# Editing a minibinder against a DUF4760 domain-containing protein

The target was a DUF4760 domain-containing protein from a termite gut metagenome; the sequence used may represent one domain of it.

Target sequence: MVWYGNEYINAQTISLIIAGFALLVAWHNLKGLWRTQSLQAQMGLIQLENEMRKNHSQFKIAFQRYVDEYQKKQDFTHLQMIHIERTNAFELYISTADKLAALINSKFLTGQFHRRNWENEYFSIFEEVKKCYQSNDTIISGKKHMINNINKLLTSWEKTE

The starting design, an 83-residue minibinder: MRERFVEALKRLAELIAEYDPEFADAVLDVDAEEIEDEDLRSLAFDAVYIAEHEVPPEVSSSPEAARLVERVKRFFNRFNRSR

In silico complex, binder last:
């Protein structure tokens, strides 16, 4: 009787081995891709936070300039130009902060974001942005949807203990 | 004075209502006695900007638009000086 042990490595067995190896290679590549995307998200976080802080400083400068020029009783046209500069700086600050909130809420960071160590710092930052946004509602004149990601993130953090 | 400024602003808001209805509604809801001065000034700046730059050129170049814009600017300057 010919031993079927010599047929354990037939075409069907070879195909299963190849498929299994291909799945292991695919899994390894997916893990590499996930790590790269996670690192890119972390680098983007630092960059966006720095940009947000720069834009906040620029908004404060523009706001103070408007106050100073208003006290000089400048005419409508002069004050309007400075108001536009203040409005643009404000919108840039708020939009950059909302992009930062969107990045923090992304799936590439949520698994690495230690809730206790990061939540308190960013919760305070986004509460400050939200307060600033609400205090300056008339500057943005009906642009009421600029902090959607900030609101989602803050609400998510209030529900988790 | 404040009331006349708000009235001028509301007339300009009616002109731009077709093109920016949310902003126009916000202006038309203004209560002259309750609005803060900074908020009123900001609305005037934005209303004039919209009337001059964001509406179609046939509207922004019209004599009516020019008259309404100049009236808002005139009352703004009077309001600002009276402080």

The site was largely helical. One part offered the target's aromatic Y66, Y70, F76 and H83, along with L79, Q80, I84 and R86, and another ran from T138 into a loop at S141. The binder met it mainly with helices 3 and 5.

Each variant was built on the baseline, the best design up to that point, and compared with it. All structures and outcomes here came from computer models, and none was checked by experiment.

## D39->L, V48->F and K73->Y

The binder's D39 hydrogen-bonded to the target's T138, while its V48 and K73 lay against the target's F76. With these edits the variant was a far poorer predicted binder and could not be placed reliably on the target. Losing the hydrogen bond or crowding that phenylalanine with two new rings could have been responsible.

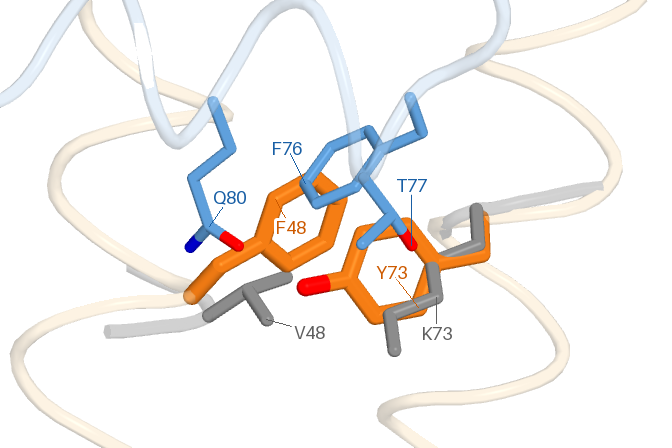
K73->Y and V48->F overlaid on the baseline pose near the target's F76, T77 and Q80, with old side chains gray, new ones orange and target residues blue. Here and below, any dashes link polar atoms that lie close in one sampled model; some don't hold up in repeat predictions, and the text doesn't count them.

## K73->F, N77->Y and R83->Y

On the binder, K73 touched the target's F76, N77 hydrogen-bonded to that residue's backbone, and R83 hydrogen-bonded to the target's Y70. Making all three aromatic gave a much poorer predicted binder, with no dependable pose. The rings may have been unable to reproduce the polar contacts, though no single edit could be blamed.

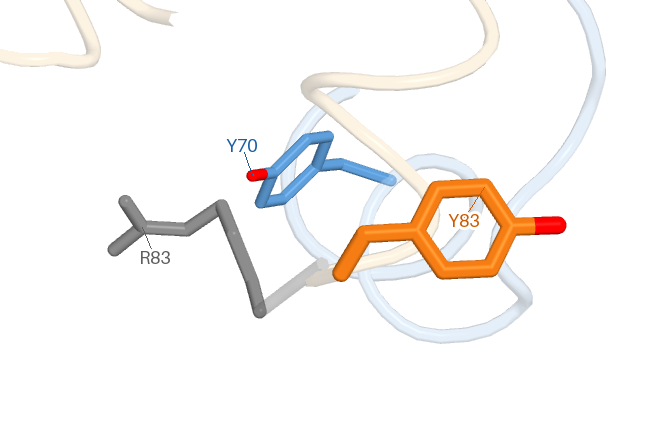
R83->Y overlaid on the baseline pose beside the target's Y70.

## E38->M

The binder's E38, in helix 3, formed a salt bridge with the target's R86. As a predicted binder, the variant was about level with the baseline, and it was not kept. Methionine rested against the target's Y66, and the binder's E22 picked up a contact with the target's G142. The new packing may have roughly repaid the lost charge pair.

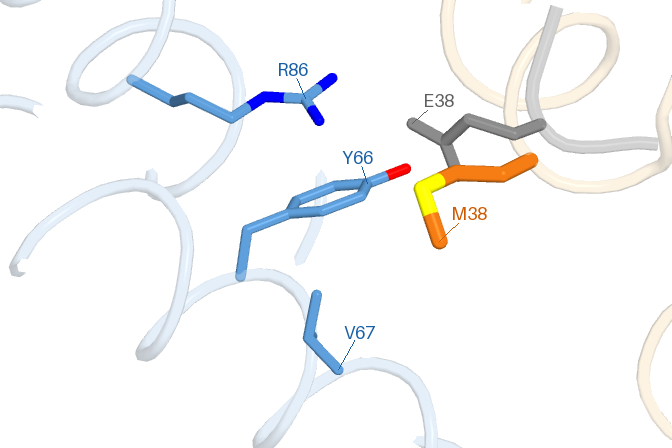
E38->M with the target's Y66, V67 and R86.

## S42->T, D46->H and K73->E

The binder's S42 sat against the target's T138, its D46 hydrogen-bonded to the target's H83 and S141, and its K73 touched the target's F76. Predicted binding was far poorer, and the docking was uncertain. A histidine ring may have fitted badly in the aspartate's place, but the added methyl at 42 and the charge reversal at 73 were also candidates.

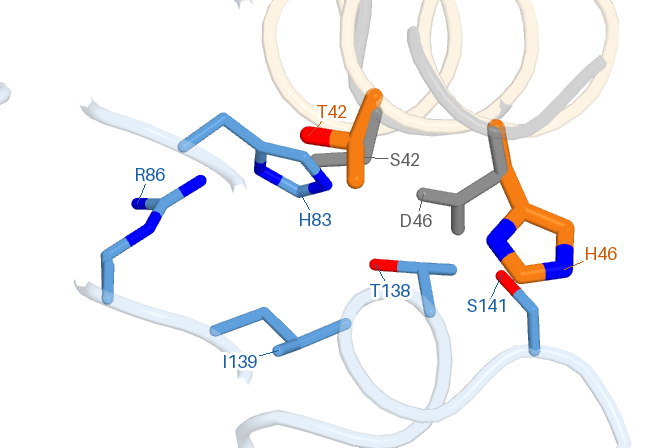
D46->H and S42->T overlaid on the baseline pose near the target's H83, T138 and S141.

## F45->N and R83->Y

The binder's F45 nestled among the target's Y66, F76, L79, Q80 and H83, and the binder's R83 hydrogen-bonded to the target's Y70. This pair produced a much poorer predicted binder that lacked a trustworthy pose. A small polar amide probably suited that largely hydrophobic pocket badly, although R83->Y had now appeared in two unsuccessful variants.

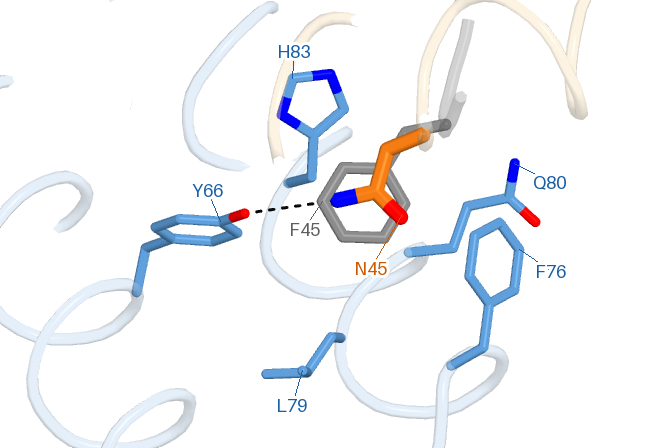
F45->N among the target's Y66, F76, L79, Q80 and H83.

## F45->Y and N80->R

Here the binder's pocket-filling F45 gained a hydroxyl, and its N80, which hydrogen-bonded to the target's Y70, became arginine. The result was a far poorer predicted binder, and the model settled on no convincing complex. The hydroxyl may have lacked room or a partner, or the long arginine may have disrupted the contact with Y70.

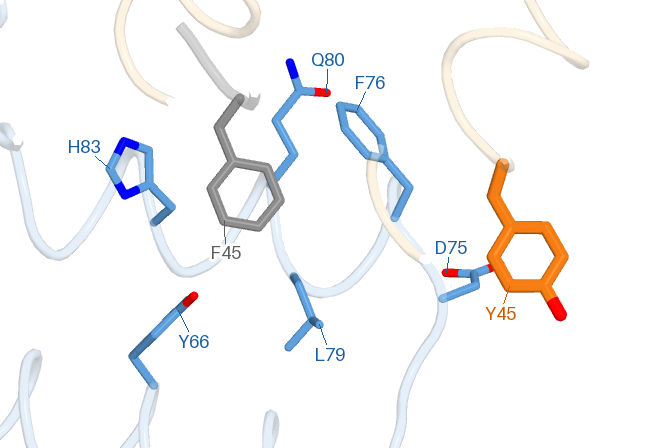
F45->Y overlaid on the baseline pose among the target's Y66, F76, L79, Q80 and H83.

## E38->M, K73->Q and F79->W

The binder's E38 paired with the target's R86, its K73 lay against the target's F76, and its F79 had no lasting target contact. This variant was a better predicted binder and became the baseline, carrying all three edits forward.

M38 met the target's Y66, Q73 kept the contact with the target's F76, and W79 stayed off the interface. The binder's S42 now hydrogen-bonded to the target's R86, and its N80 switched from the target's Y70 to the backbone of Q74. Because E38->M alone had been neutral, the gain probably needed at least one of the other edits.

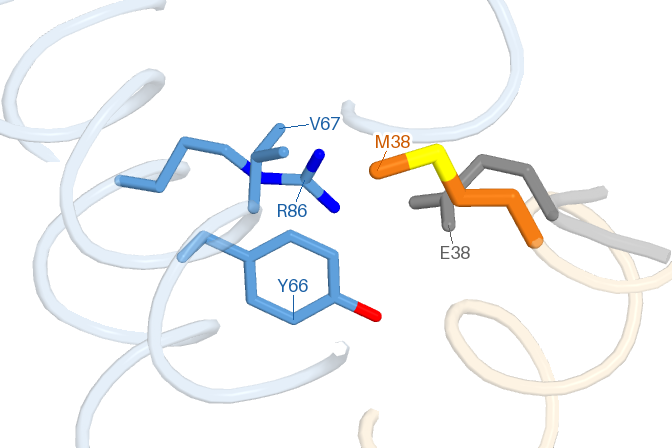
E38->M shown with the target's Y66, V67 and R86.

## D46->N

In the new baseline, the binder's D46 touched and hydrogen-bonded to the target's H83. Swapping acid for amide made a better predicted binder, and the edit was retained.

N46 bonded to the target's H83, S141 and the backbone of I139. The binder's M38 also reached the target's F63, and its S42 touched T138. Asparagine is about the size of aspartate but can donate hydrogen bonds as well as accept them, which likely let it engage a backbone carbonyl.

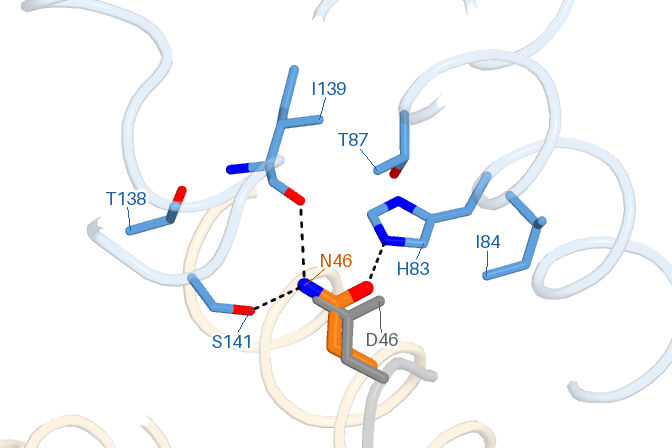
D46->N with the target's H83, T138, I139 and S141.

## D37->A

The binder's D37, in helix 3, had no persistent contact with the target. The alanine variant was a far poorer predicted binder, without a reliable pose. Interface contacts did not explain this; the aspartate may have stabilized the binder's own structure.

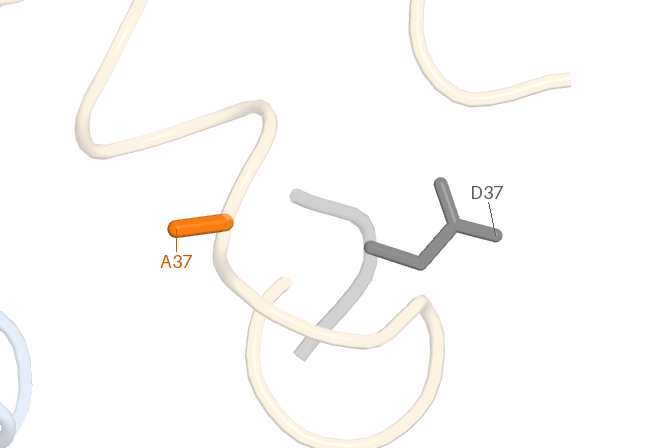
D37->A overlaid on the baseline pose, with no target residue close enough to draw.

## F45->L and F76->T

The binder's F45 filled the pocket between the target's Y66 and H83, and the binder's own F76 pressed against the target's F76 and L79. Replacing both left a much poorer predicted binder whose placement was unresolved. The smaller side chains probably removed too much hydrophobic packing, though their shares could not be separated.

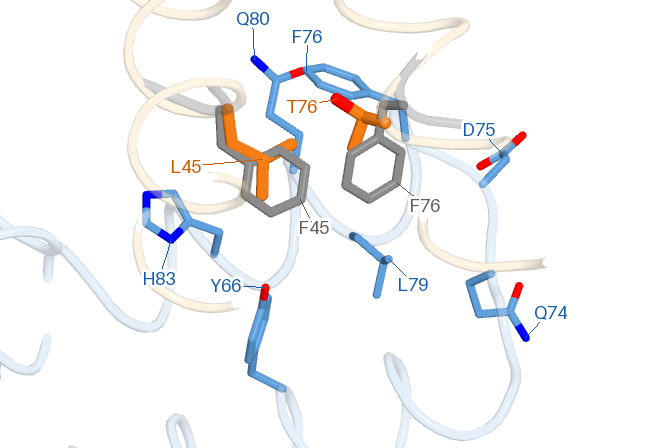
F45->L and F76->T overlaid on the baseline pose near the target's Y66, F76, L79 and H83.

## V72->F

The binder's V72, in helix 5, only grazed the target's F76. Phenylalanine there made the design a far poorer predicted binder, and no credible pose emerged. The ring may have collided with the target or disturbed the binder's own helix packing, so a light contact did not necessarily mean spare room.

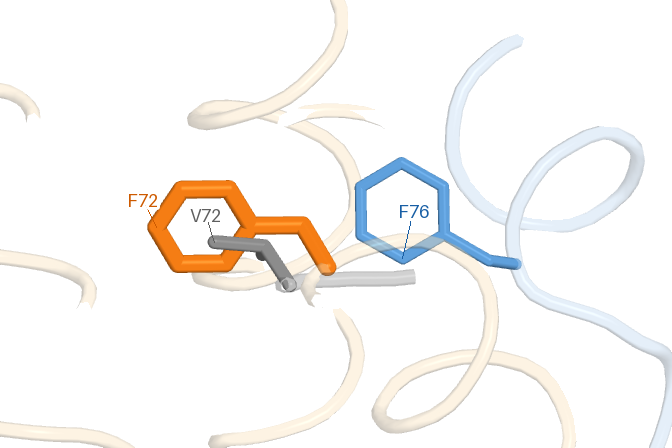
V72->F overlaid on the baseline pose beside the target's F76.

## F23->L and N46->Q

The binder's F23 leaned on the target's S141, while its N46 bonded to the target's H83, S141 and the I139 backbone. The variant was neither a better nor a poorer predicted binder to any clear degree, and the baseline stood.

L23 only brushed S141. Q46 lost H83 but bonded to the target's backbone at T138, I139 and S141, and the binder's S42 traded the target's R86 for the T138 backbone. The longer amide apparently found substitute partners.

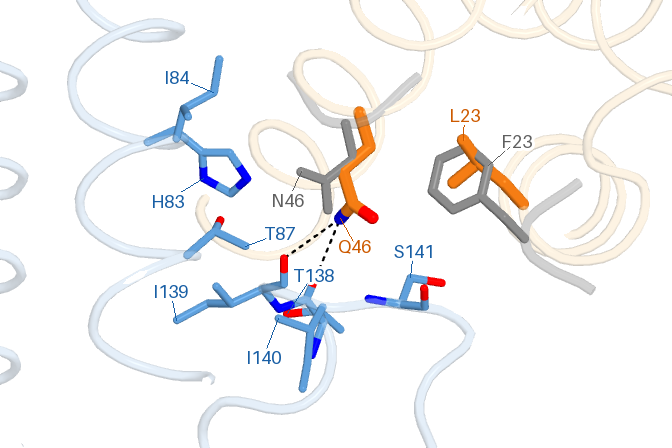
N46->Q and F23->L with the target's H83, T138, I139 and S141.

## A26->E and E52->Q

Neither the binder's A26, in helix 2, nor its E52, in helix 3, made steady contact with the target. Together the edits yielded a better predicted binder, and both entered the baseline.

E26 reached the target's S141 with a hydrogen bond, Q52 still had no regular partner, and the binder's S42 lost its bond to the target's R86. A carboxylate accepting from the serine was a plausible source of the gain, but neither edit was tried alone.

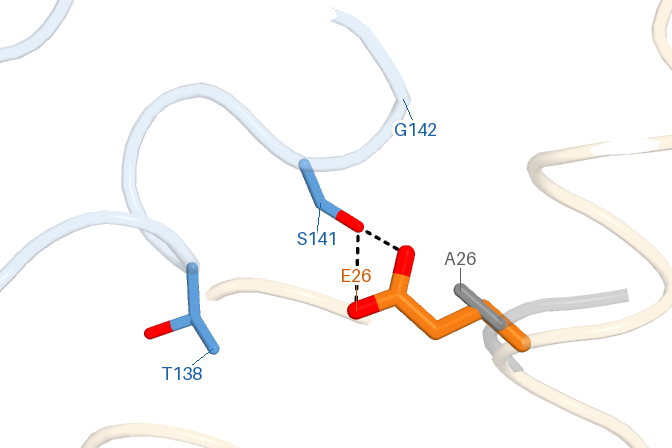
A26->E with the target's T138, S141 and G142.

## D39->H and A44->F

The binder's D39 hydrogen-bonded to the target's T138, and its A44 made only glancing contact with the target's F76. A far poorer predicted binder resulted, with no well-defined position on the target. Both replacements of D39 had now fared badly, suggesting that its bond mattered, but each came with a new ring near the target's F76 that could equally have been the cause.

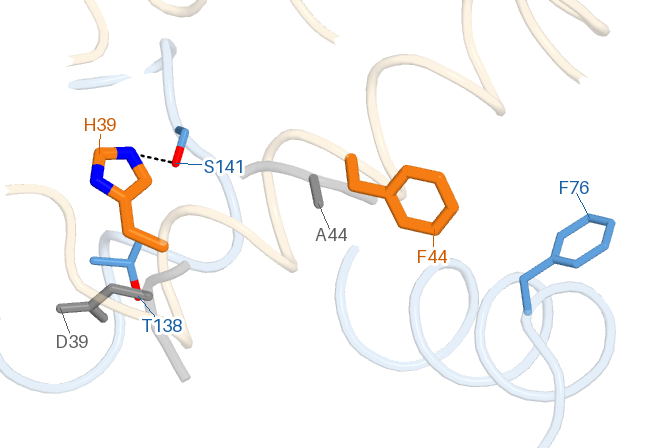
D39->H and A44->F near the target's F76, T138 and S141.

## N46->V

By now the binder's N46 bonded to the target's H83 and the backbone of T138 and I139. With valine, the design was a much poorer predicted binder and could not be docked with confidence. Valine's branched side chain cannot hydrogen-bond, so it probably left those polar groups unpartnered.

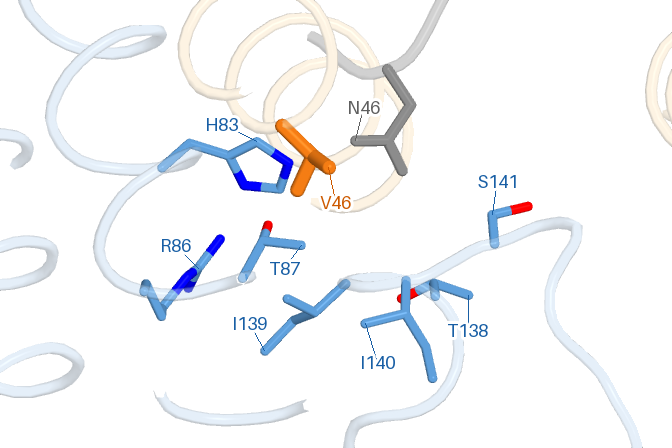
N46->V overlaid on the baseline pose near the target's H83, T138, I139 and S141.

## R41->K and Q73->F

The binder's R41 hydrogen-bonded to the target's Y66 and Y70 and lay along the latter, while its Q73 touched the target's F76. This variant was a far poorer predicted binder, although it kept a pose.

K41 still touched Y70 but lost the hydrogen bonds, and F73 stayed against the target's F76. Despite some new contacts elsewhere, the binder's M38, N46 and N77 lost theirs with the target's F63, I139 backbone and D75, respectively. Either edit could have unsettled the interface.

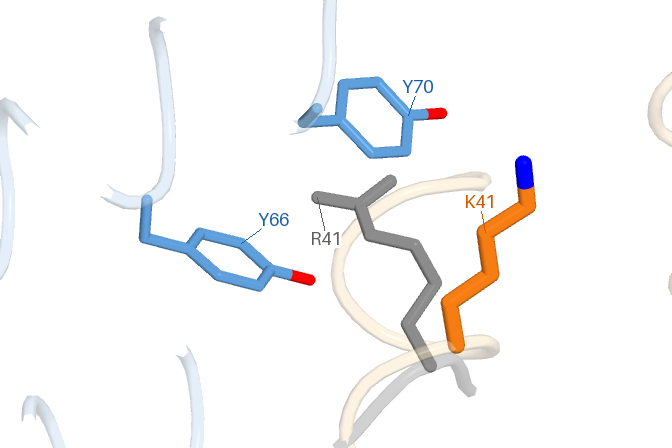
R41->K with the target's Y66 and Y70.

## R41->F

This edit changed only the binder's R41, the hydrogen-bond partner of the target's Y66 and Y70. The variant was an essentially unchanged predicted binder and was not adopted.

F41 lay against the target's Y70 and L79, while the binder's M38 moved from the target's F63 to Y66 and Y70. The binder's E26 and R83 lost hydrogen bonds to the target's S141 and Y70 backbone, respectively. Aromatic packing seemingly compensated, as lysine may not have, so the arginine's bonds appeared replaceable.

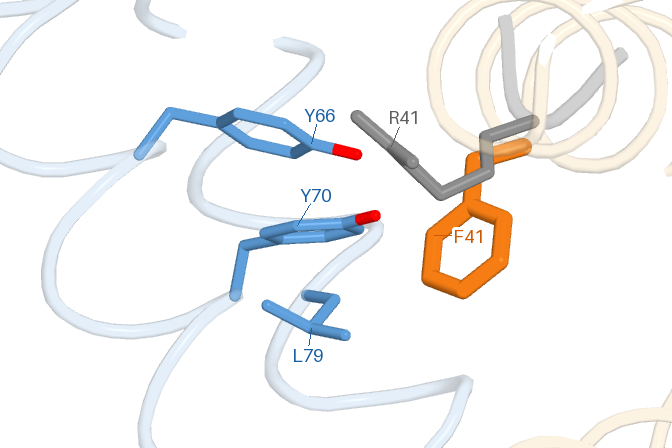
R41->F with the target's Y66, Y70 and L79.

## E26->K, F45->V and R81->G

The binder's E26 bonded to the target's S141, its F45 occupied the pocket, and its R81 just reached the target's K73. The combination was a poorer predicted binder and was set aside.

The pose shifted. K26 formed a salt bridge with the target's D137, V45 touched most of the same pocket plus the target's Y70, and G81 made no stable contact. The binder's D39 lost its bond to the target's T138, and its F23 left S141. A less well-filled pocket, the charge reversal or a helix loosened by glycine could each have contributed.

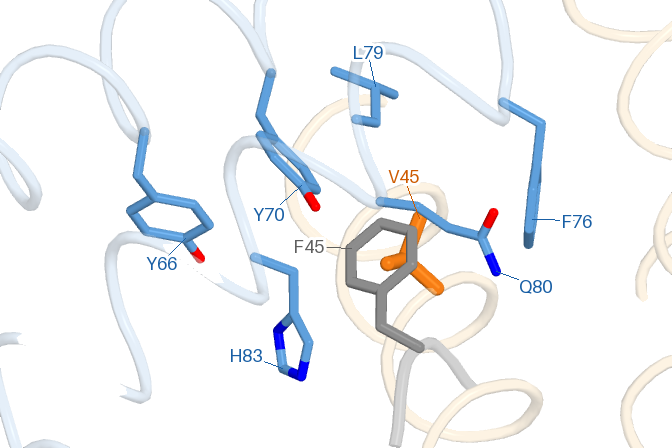
F45->V among the target's Y66, Y70, F76, L79, Q80 and H83.

## The final design

The best design carried A26->E, E38->M, D46->N, E52->Q, K73->Q and F79->W. It was a far better predicted binder than the start, with a confidently modelled interface.

Final sequence: MRERFVEALKRLAELIAEYDPEFADEVLDVDAEEIEDMDLRSLAFNAVYIAQHEVPPEVSSSPEAARLVERVQRFFNRWNRSR

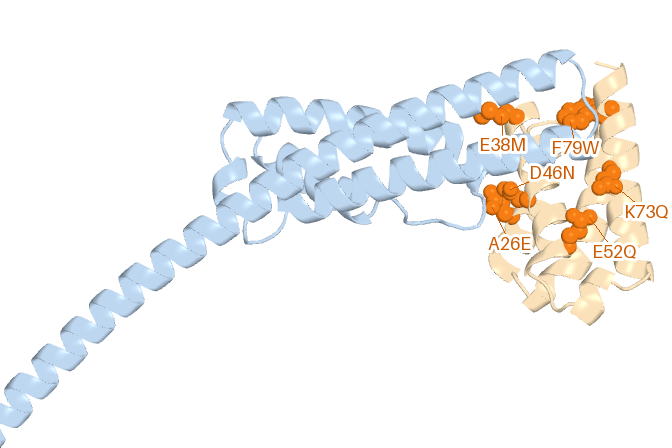
The whole final complex, with the target pale blue, the binder pale orange and side chains that differ from the start as orange spheres.

## What this target wants from a binder

The predictions favored a hydrophobic center: binder F45 in the pocket formed by the target's Y66, F76, L79, Q80 and H83, supported by binder V48 and F76 against the target's F76. Every variant that replaced F45 did worse, though each carried other edits.

Beside that center, they favored an amide at binder position 46 to hydrogen-bond with the target's H83 or its backbone around I139. Asparagine improved on aspartate, and glutamine was tolerated alongside F23->L. With less certainty, they favored binder D39 facing the target's T138 and binder E26 facing S141. Near the target's Y70, binder position 41 accepted arginine or phenylalanine and position 38 glutamate or methionine, while the polar N77, N80 and R83 of the binder seemed best left alone.

The predictions disfavored valine at binder position 46, phenylalanine at 72 and alanine at 37, even though that last position had no steady target contact. Extra rings at binder positions 44, 48 and 73, around the target's F76, appeared only in much poorer combinations, whereas glutamine at 73 belonged to an improved one.